The target is adenosylcobinamide kinase from an uncultured *Clostridium* species, and the binder is a nanobody. Both chains are numbered sequentially as shown.

Target sequence: MILITGGAFQGKRTYAMEHFQLTADDFVNGADCAEADLFQAKAVTDFQEYVRRVLKEGGDASTLAETLYTENPDILVITNELGSGVIPADPFDRQWREASGRAACDLAKYAVEVYRVVCGIGTVIKE

Starting nanobody, the first parent sequence: DVQLQASGGGSVQAGGSLRLSCVASQNIRSFSILGWYRQVPGSQRERVALIWASNTIYAGSVEGRFTISRDNAKNSIYLQMNNLKPEDSAVYYCRAGRPESYWGQGTQVTVSS

The predicted pose of the binder on its target:
Amino acid sequence: MILITGGAFQGKRTYAMEHFQLTADDFVNGADCAEADLFQAKAVTDFQEYVRRVLKEGGDASTLAETLYTENPDILVITNELGSGVIPADPFDRQWREASGRAACDLAKYAVEVYRVVCGIGTVIKE
Amino acid sequence: DVQLQASGGGSVQAGGSLRLSCVASQNIRSFSILGWYRQVPGSQRERVALIWASNTIYAGSVEGRFTISRDNAKNSIYLQMNNLKPEDSAVYYCRAGRPESYWGQGTQVTVSS
Repeated sequence: MILITGGAFQGKRTYAMEHFQLTADDFVNGADCAEADLFQAKAVTDFQEYVRRVLKEGGDASTLAETLYTENPDILVITNELGSGVIPADPFDRQWREASGRAACDLAKYAVEVYRVVCGIGTVIKE
Repeated sequence: DVQLQASGGGSVQAGGSLRLSCVASQNIRSFSILGWYRQVPGSQRERVALIWASNTIYAGSVEGRFTISRDNAKNSIYLQMNNLKPEDSAVYYCRAGRPESYWGQGTQVTVSS
């Protein structure tokens, strides 16, 4: 498993494509992918949106990272950092922010490499 | 605990070939990544070649000249280096990761013009 994190619009997907020689067709999107697609994909973008969907459906987000690692241990995961900036007023958005942060921490435990991308520049924070 | 032993470095003329070997103390089939990296003194270590899942990934500077491979039966990772250039001179490190990373101690490659 590889994890790429950073703020929205920091160039995370472009960095992943260049650094791991992926194409656009290698990605599923967390906002709209099926669970079965996630378990077979080379890469997923917007994983925080998959967390959002699980929460909206009353699912348990606390097991997502372990399940994904078990079913697809080699996946590259791209996720937004939601924990910086203004605290959301909406109780669900606070739940989503926390659940996404916990999922990213759990993904980082399973990841062999973790990158943070800022302004298109990737920094290795785990290798 | 996984231990990696790198070997096969040496001195060679430009245009020559070398084959690096890395032997793991455990079964390499379970690693998410296997790779070769190189470092010149005073510079950051760079990725040269990586096996990730079923993909092989090369640095642009070595693509078409270097080939990473594995032998699961021998718990070994290889780097075949062809058409060597002086700029390929470095210490080469093998790596295996799952999710913890293990590094070889390095083997020196020196390419003279």

Structures and outcomes alike were computed, not measured: each edit was judged by how a structure prediction model rated the interface before and after it.

## Design 1: A53Q

This edit replaced a small alanine in CDR2 with glutamine, and predicted affinity was higher than for the starting sequence. A53 had only touched the target's D74, in a loop. Q53 kept that contact, added one with the target's K42, and formed side-chain hydrogen bonds to the backbones of both residues. The likely reason is that glutamine is longer and polar, so it could reach and bond where alanine could not. A53Q was carried forward into the parent sequence.

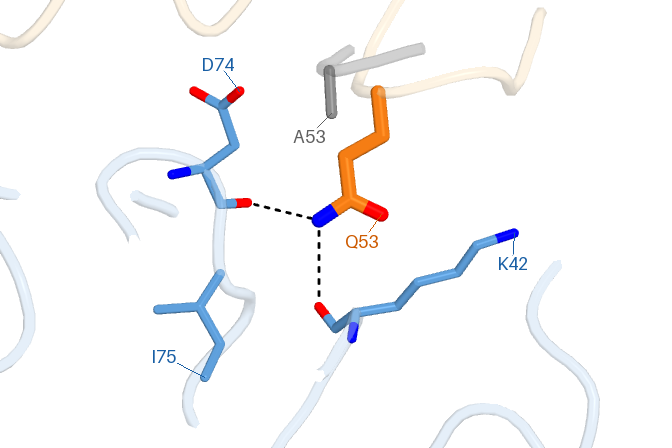
Close-up of A53Q with the target's K42, D74 and I75; the old side chain is gray, the new one orange and the target's residues blue. These views use one predicted model apiece and draw its polar contacts as dashes; the discussion ignores those that don't recur across predictions.

## Design 2: Q53L, S101P

Two edits were made together: Q53L in CDR2 and S101P in CDR3. The design came out far behind the parent sequence in the prediction. Q53 had been bonding to the backbones of K42 and D74, while S101 made only slight contact with the target's V112 and E127. Neither new side chain could be placed reliably. Leucine is close to glutamine in size but cannot form hydrogen bonds, which may account for part of the drop; the share due to proline is unknown. The parent sequence kept Q53 and S101.

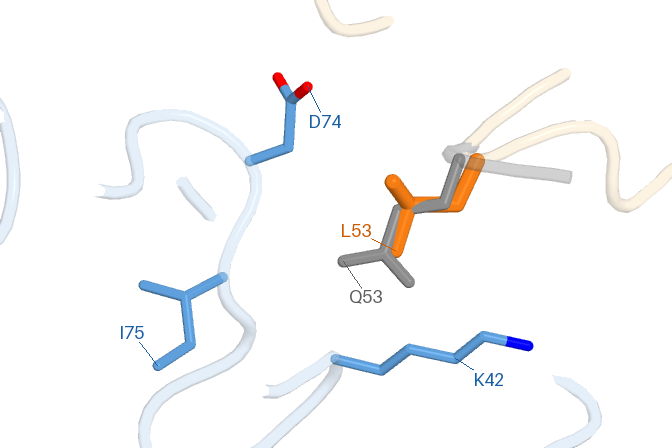
Close-up of Q53L with the target's K42, D74 and I75.

## Design 3: I33V, T56L

I33V in CDR1 was paired with T56L in CDR2, and predicted affinity was about level with the parent sequence. I33 had rested against the target's V112, and the slightly smaller V33 did the same. At position 56, threonine's backbone had hydrogen-bonded to the target's Q21; with leucine that bond was gone and only a light touch remained. Valine and isoleucine are both greasy and similar in size, which probably explains why V112 accepted either. Neither edit was carried forward.

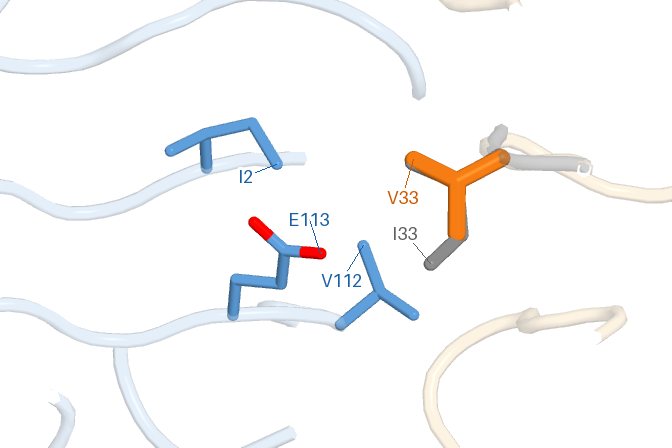
Close-up of I33V with the target's I2, V112 and E113.

## Design 4: G97W, S101K

Both edits fell in CDR3: G97W and S101K. Predicted affinity was much lower, even though both residues gained contacts. W97 lay against the target's Y110, A111 and V112 and hydrogen-bonded to the backbone of Y110, and K101 bonded to the backbone of E127. The losses were elsewhere: the binder's R95 gave up its salt bridge and its contact with the target's E113, and P99 came away from Y110. Losing a charge pair probably cost more than the new contacts returned. The parent sequence was unchanged.

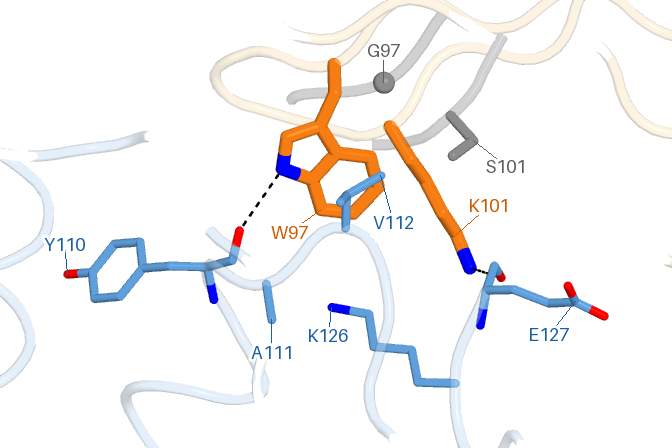
Close-up of G97W and S101K with the target's Y110, A111, V112, K126 and E127.

## Design 5: R95W, S101Y

Here CDR3 received two aromatic residues, R95W and S101Y, and the design fell far behind in the prediction. In the parent sequence, R95 formed a salt bridge with the target's E113, touched E127, and hydrogen-bonded to the backbone of V112. S101 contributed little. Neither aromatic side chain could be positioned with any certainty. Tryptophan is large but uncharged, so it could not replace arginine's pairing with an acidic residue, a likely part of the loss. R95 and S101 stayed.

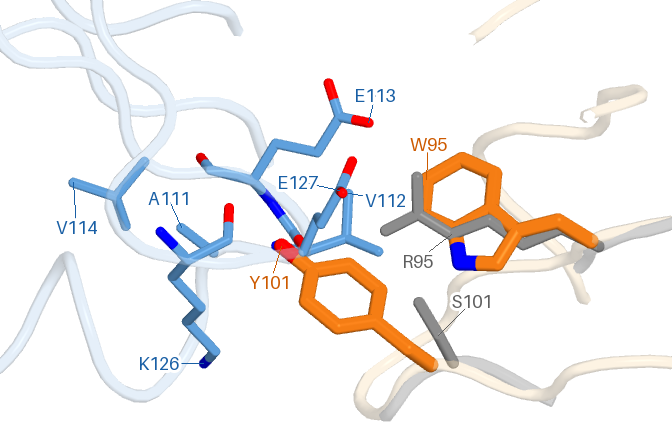
Close-up of R95W and S101Y, laid onto the earlier design's pose, with the target's A111, V112, E113, V114, K126 and E127.

## Design 6: P99Y

A single CDR3 edit, P99Y, left predicted affinity about where it was. P99 had rested on the target's Y110, and Y99 did too, while its backbone gained a hydrogen bond to the target's K126. Nearby, the backbone of the binder's R98 bonded to that of V112, but R95 lost its own bond to the V112 backbone. Gains and losses may simply have balanced. The edit was not adopted.

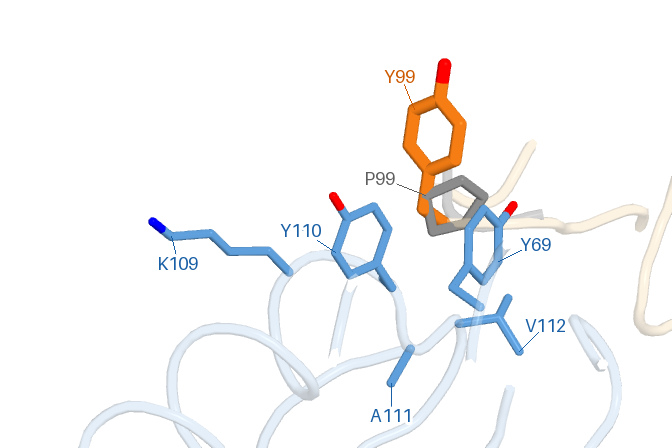
Close-up of P99Y with the target's Y69, K109, Y110, A111 and V112.

## Design 7: R29S, S54T

R29S in CDR1 and S54T in CDR2 were tried together, and the prediction hardly moved. Position 29 had no steady contact with the target before or after. S54 had only brushed the target's K42, whereas T54 hydrogen-bonded to it. That extra bond brought no visible benefit in this pairing, and the contacts do not say whether R29S offset it. The parent sequence remained as it was.

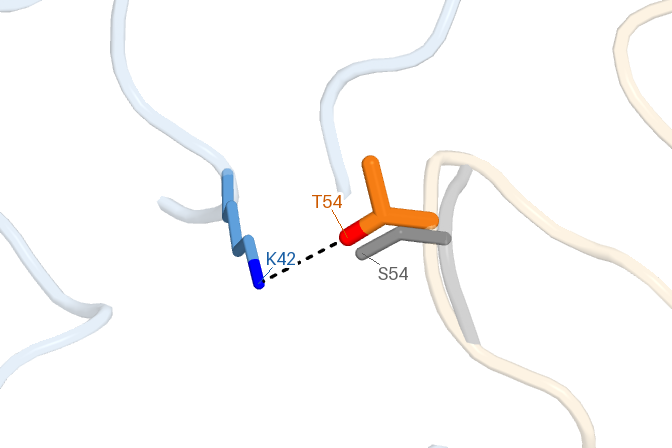
Close-up of S54T with the target's K42.

## Design 8: I57Y, P99W

I57Y in CDR2 came with P99W in CDR3, and predicted affinity dropped sharply. The contacts alone would not suggest it. Y57 still lay against the target's F20 and Q21 and added a hydrogen bond to the backbone of F20. W99 kept Y110, gained Y69, and its backbone bonded to K126. Since P99Y had been neutral, suspicion leans toward position 57, where tyrosine is bulkier than isoleucine, but the two edits were not separated. Both were dropped.

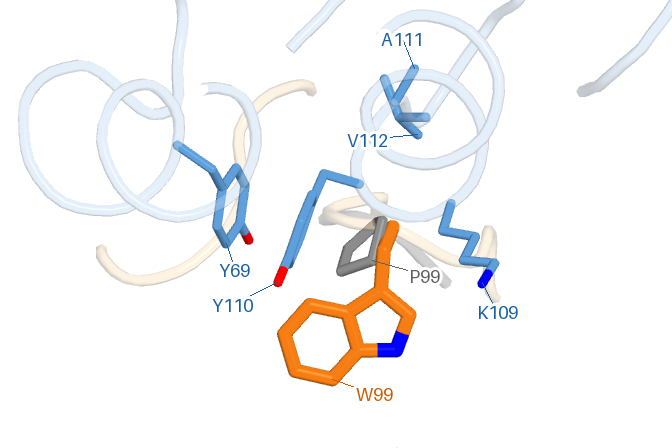
Close-up of P99W with the target's Y69, K109, Y110, A111 and V112.

## Design 9: I33V, S101L

I33V returned, this time with S101L in CDR3, and the design came out far behind the parent sequence. V33 again rested on V112. L101 settled against V112 and E113, where serine had made only slight contact, and the binder's S32 and R98 picked up contacts with V112 and P73. Meanwhile R95 lost its contact with E113 and its bond to the V112 backbone. I33V had been harmless beside T56L, so S101L is the likelier culprit: a greasy side chain is a poor match for acidic E113. Neither edit was kept.

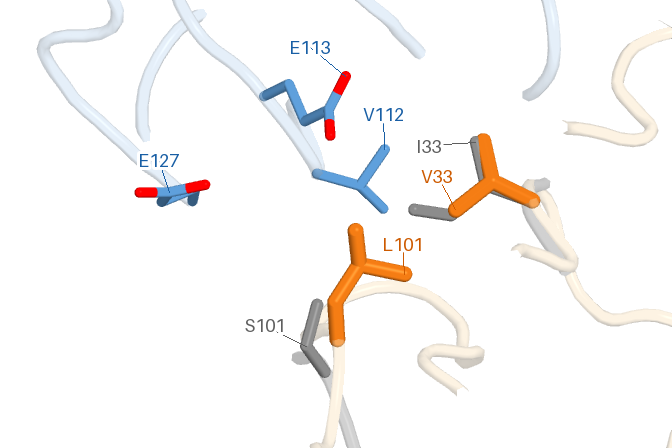
Close-up of I33V and S101L with the target's V112, E113 and E127.

## Design 10: I33V, S54T

Two edits seen before in other company, I33V in CDR1 and S54T in CDR2, were now combined. Predicted affinity was higher than for the parent sequence. V33 held its place against V112, T54 hydrogen-bonded to K42, and the binder's framework residue Y37 gained a contact with the target's E127. The added polar contact at K42 may have helped, but no design tested either edit alone, so the credit belongs to the pair. Both were carried forward, joining A53Q.

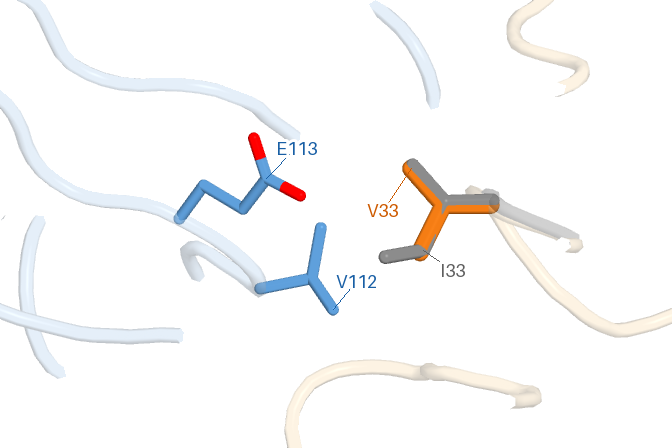
Close-up of I33V with the target's V112 and E113.

## Design 11: F31N, G97L

F31N in CDR1 and G97L in CDR3 gave a much lower predicted affinity. The residues they replaced had done little directly: F31 only grazed the target's D74, and G97 only grazed V112. Neither replacement could be placed dependably, so there are no new contacts to interpret. Glycine is the smallest residue, and position 97 may have little room for anything larger, which would also fit the G97W result. The parent sequence kept F31 and G97.

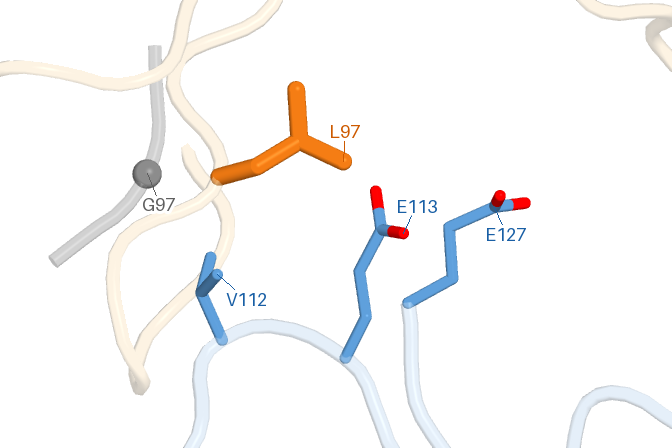
Close-up of G97L, laid onto the earlier design's pose, with the target's V112, E113 and E127.

## Design 12: R95Y, S101Y

Two tyrosines entered CDR3 through R95Y and S101Y, and the design trailed the parent sequence by a wide margin in the prediction. R95 had been supplying the salt bridge to E113, the contact with E127 and the bond to the V112 backbone. The positions of the new side chains were too uncertain to read. Tyrosine can hydrogen-bond, but it lacks arginine's positive charge, and that is the probable weakness here as it was with tryptophan. Neither edit went forward.

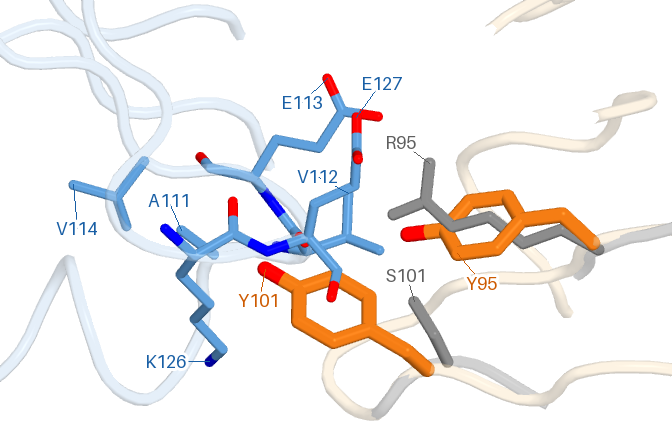
Close-up of R95Y and S101Y, laid onto the earlier design's pose, with the target's A111, V112, E113, V114, K126 and E127.

## Design 13: W52I, R95A

W52I in CDR2 and R95A in CDR3 changed two heavily engaged residues, and predicted affinity was far lower. W52 had covered a greasy patch formed by the target's I2, F20, L22 and L76, and had hydrogen-bonded to the backbone of D74. R95 had paired with E113. No reliable placement emerged for either replacement. Isoleucine is smaller and cannot make the side-chain bond, and alanine has no charge, so both edits probably hurt, in unknown proportion. W52 and R95 were retained.

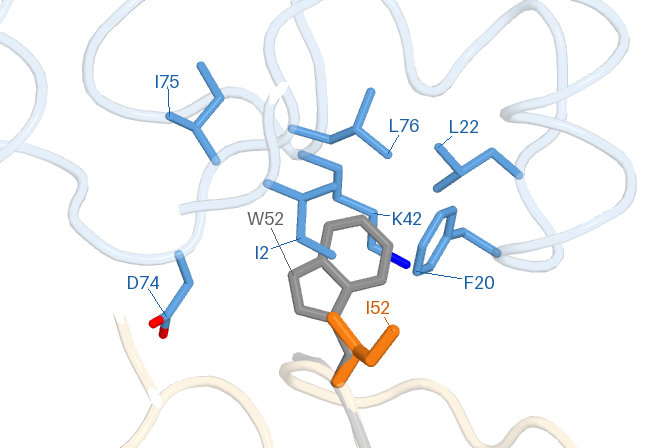
Close-up of W52I, laid onto the earlier design's pose, with the target's I2, F20, L22, K42, D74, I75 and L76.

## Design 14: L50F

With L50F in CDR2, the prediction came out roughly even with the parent sequence. L50 had made only slight contact with the target's F20 and E113; F50 rested more firmly on F20, as one aromatic ring can against another. At the same time, T54 lost its hydrogen bond to K42. The gain and the loss may have offset each other. L50 stayed.

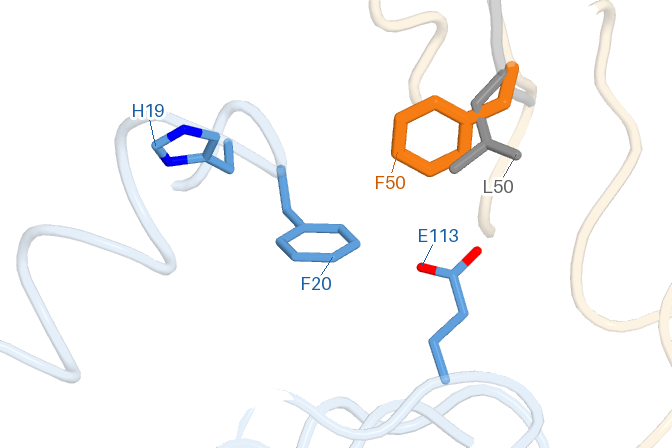
Close-up of L50F with the target's H19, F20 and E113.

## Design 15: S32K, I57M

S32K in CDR1 and I57M in CDR2 took the design far below the parent sequence in predicted affinity. S32 had been well used, its side chain hydrogen-bonding to D74 and to the backbones of M1 and P73, while I57 rested on F20. Neither new side chain had a trustworthy position. Lysine is much longer than serine and may not fit the same spot, but the effect of methionine cannot be separated from it. Both edits were set aside.

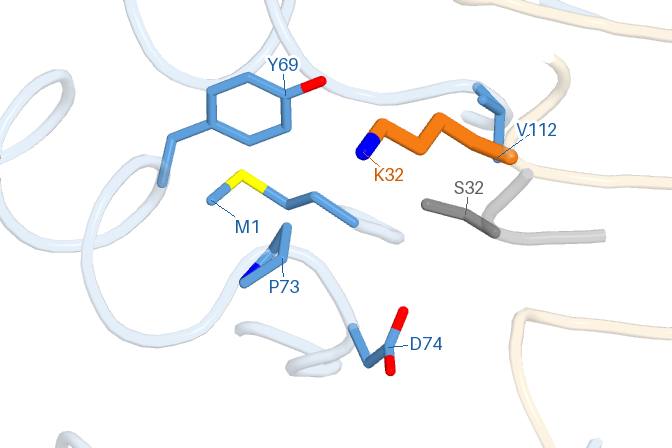
Close-up of S32K with the target's M1, Y69, P73, D74 and V112.

## Design 16: I57L

I57L, a single CDR2 edit, lowered predicted affinity. I57 had rested on F20; L57 did so as well and also touched Q21. The contacts therefore do not explain the result. Isoleucine and leucine are equally greasy and equal in size, differing only in where the side chain branches, so shape may matter here. I57 remained in the parent sequence.

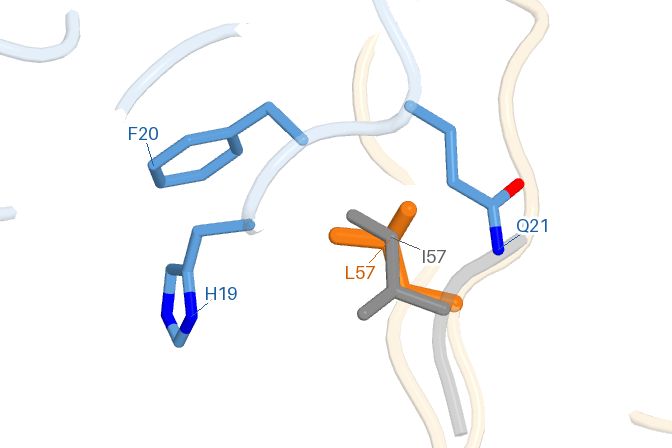
Close-up of I57L with the target's H19, F20 and Q21.

## Design 17: T56M, P99K

T56M in CDR2 and P99K in CDR3 were made together, and the design came out ahead of the parent sequence in the prediction. M56 kept the backbone hydrogen bond to Q21. K99 stayed against Y110, and its backbone bonded to K126. Yet T54 lost its bond to K42, and R95 its bond to the V112 backbone. P99Y had gained the same K126 bond without improving, so that bond alone is not the answer, and the contacts leave the gain unexplained. Both edits were carried forward.

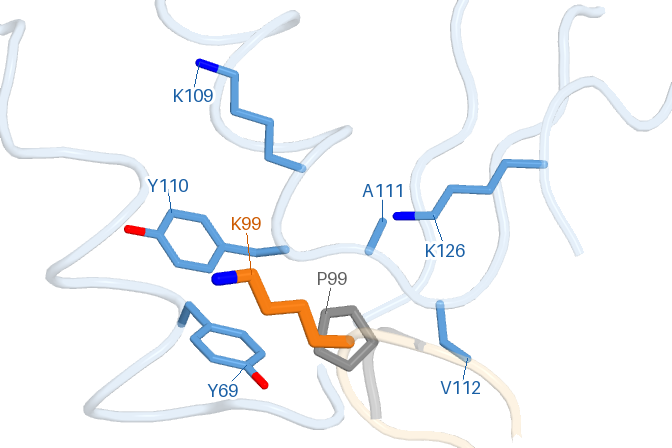
Close-up of P99K with the target's Y69, K109, Y110, A111, V112 and K126.

## The best design and what the target favors

The last parent sequence was the best overall, with a predicted affinity far higher than the start. It carries I33V, A53Q, S54T, T56M and P99K.

Final nanobody: DVQLQASGGGSVQAGGSLRLSCVASQNIRSFSVLGWYRQVPGSQRERVALIWQTNMIYAGSVEGRFTISRDNAKNSIYLQMNNLKPEDSAVYYCRAGRKESYWGQGTQVTVSS

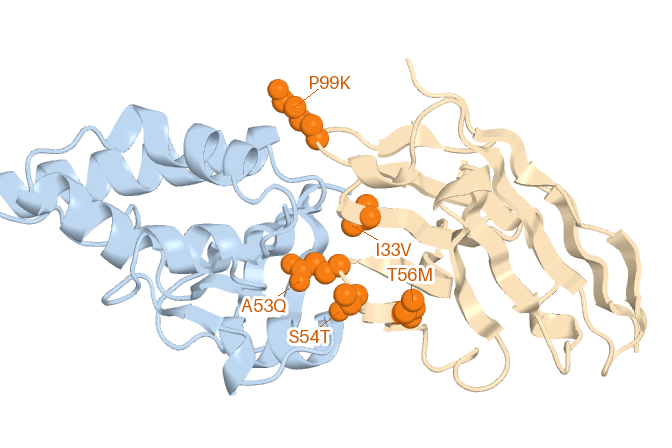
The whole final complex, with the target pale blue, the binder pale orange, and the side chains that differ from the start shown as orange spheres.

The predictions favor a positive charge at binder position 95, facing the target's E113 and E127. Tryptophan, tyrosine and alanine there all came with large losses, though always beside a second edit. The framework's R47 also pairs with E113 in the final model.

CDR2 carries much of the rest. Position 52 appears to want a large aromatic residue over I2, F20, L22 and L76. Position 53 favors a side chain long and polar enough to bond to the backbones of K42 and D74; glutamine's gain over alanine is one of the few results from a single edit. Position 57 favors isoleucine: leucine alone was worse, and tyrosine and methionine fell in poor pairs.

In CDR1, a small polar serine at 32 suits the edge formed by M1, P73 and D74, and a compact greasy residue at 33 suits V112. Position 99 is more forgiving, since tyrosine was neutral and lysine was part of a gain.

The predictions advise against filling position 97 with a bulky residue or replacing S101, although every such edit had a partner. They also caution against counting contacts: several designs gained them and still fell behind, most clearly when R95 lost its hold on E113.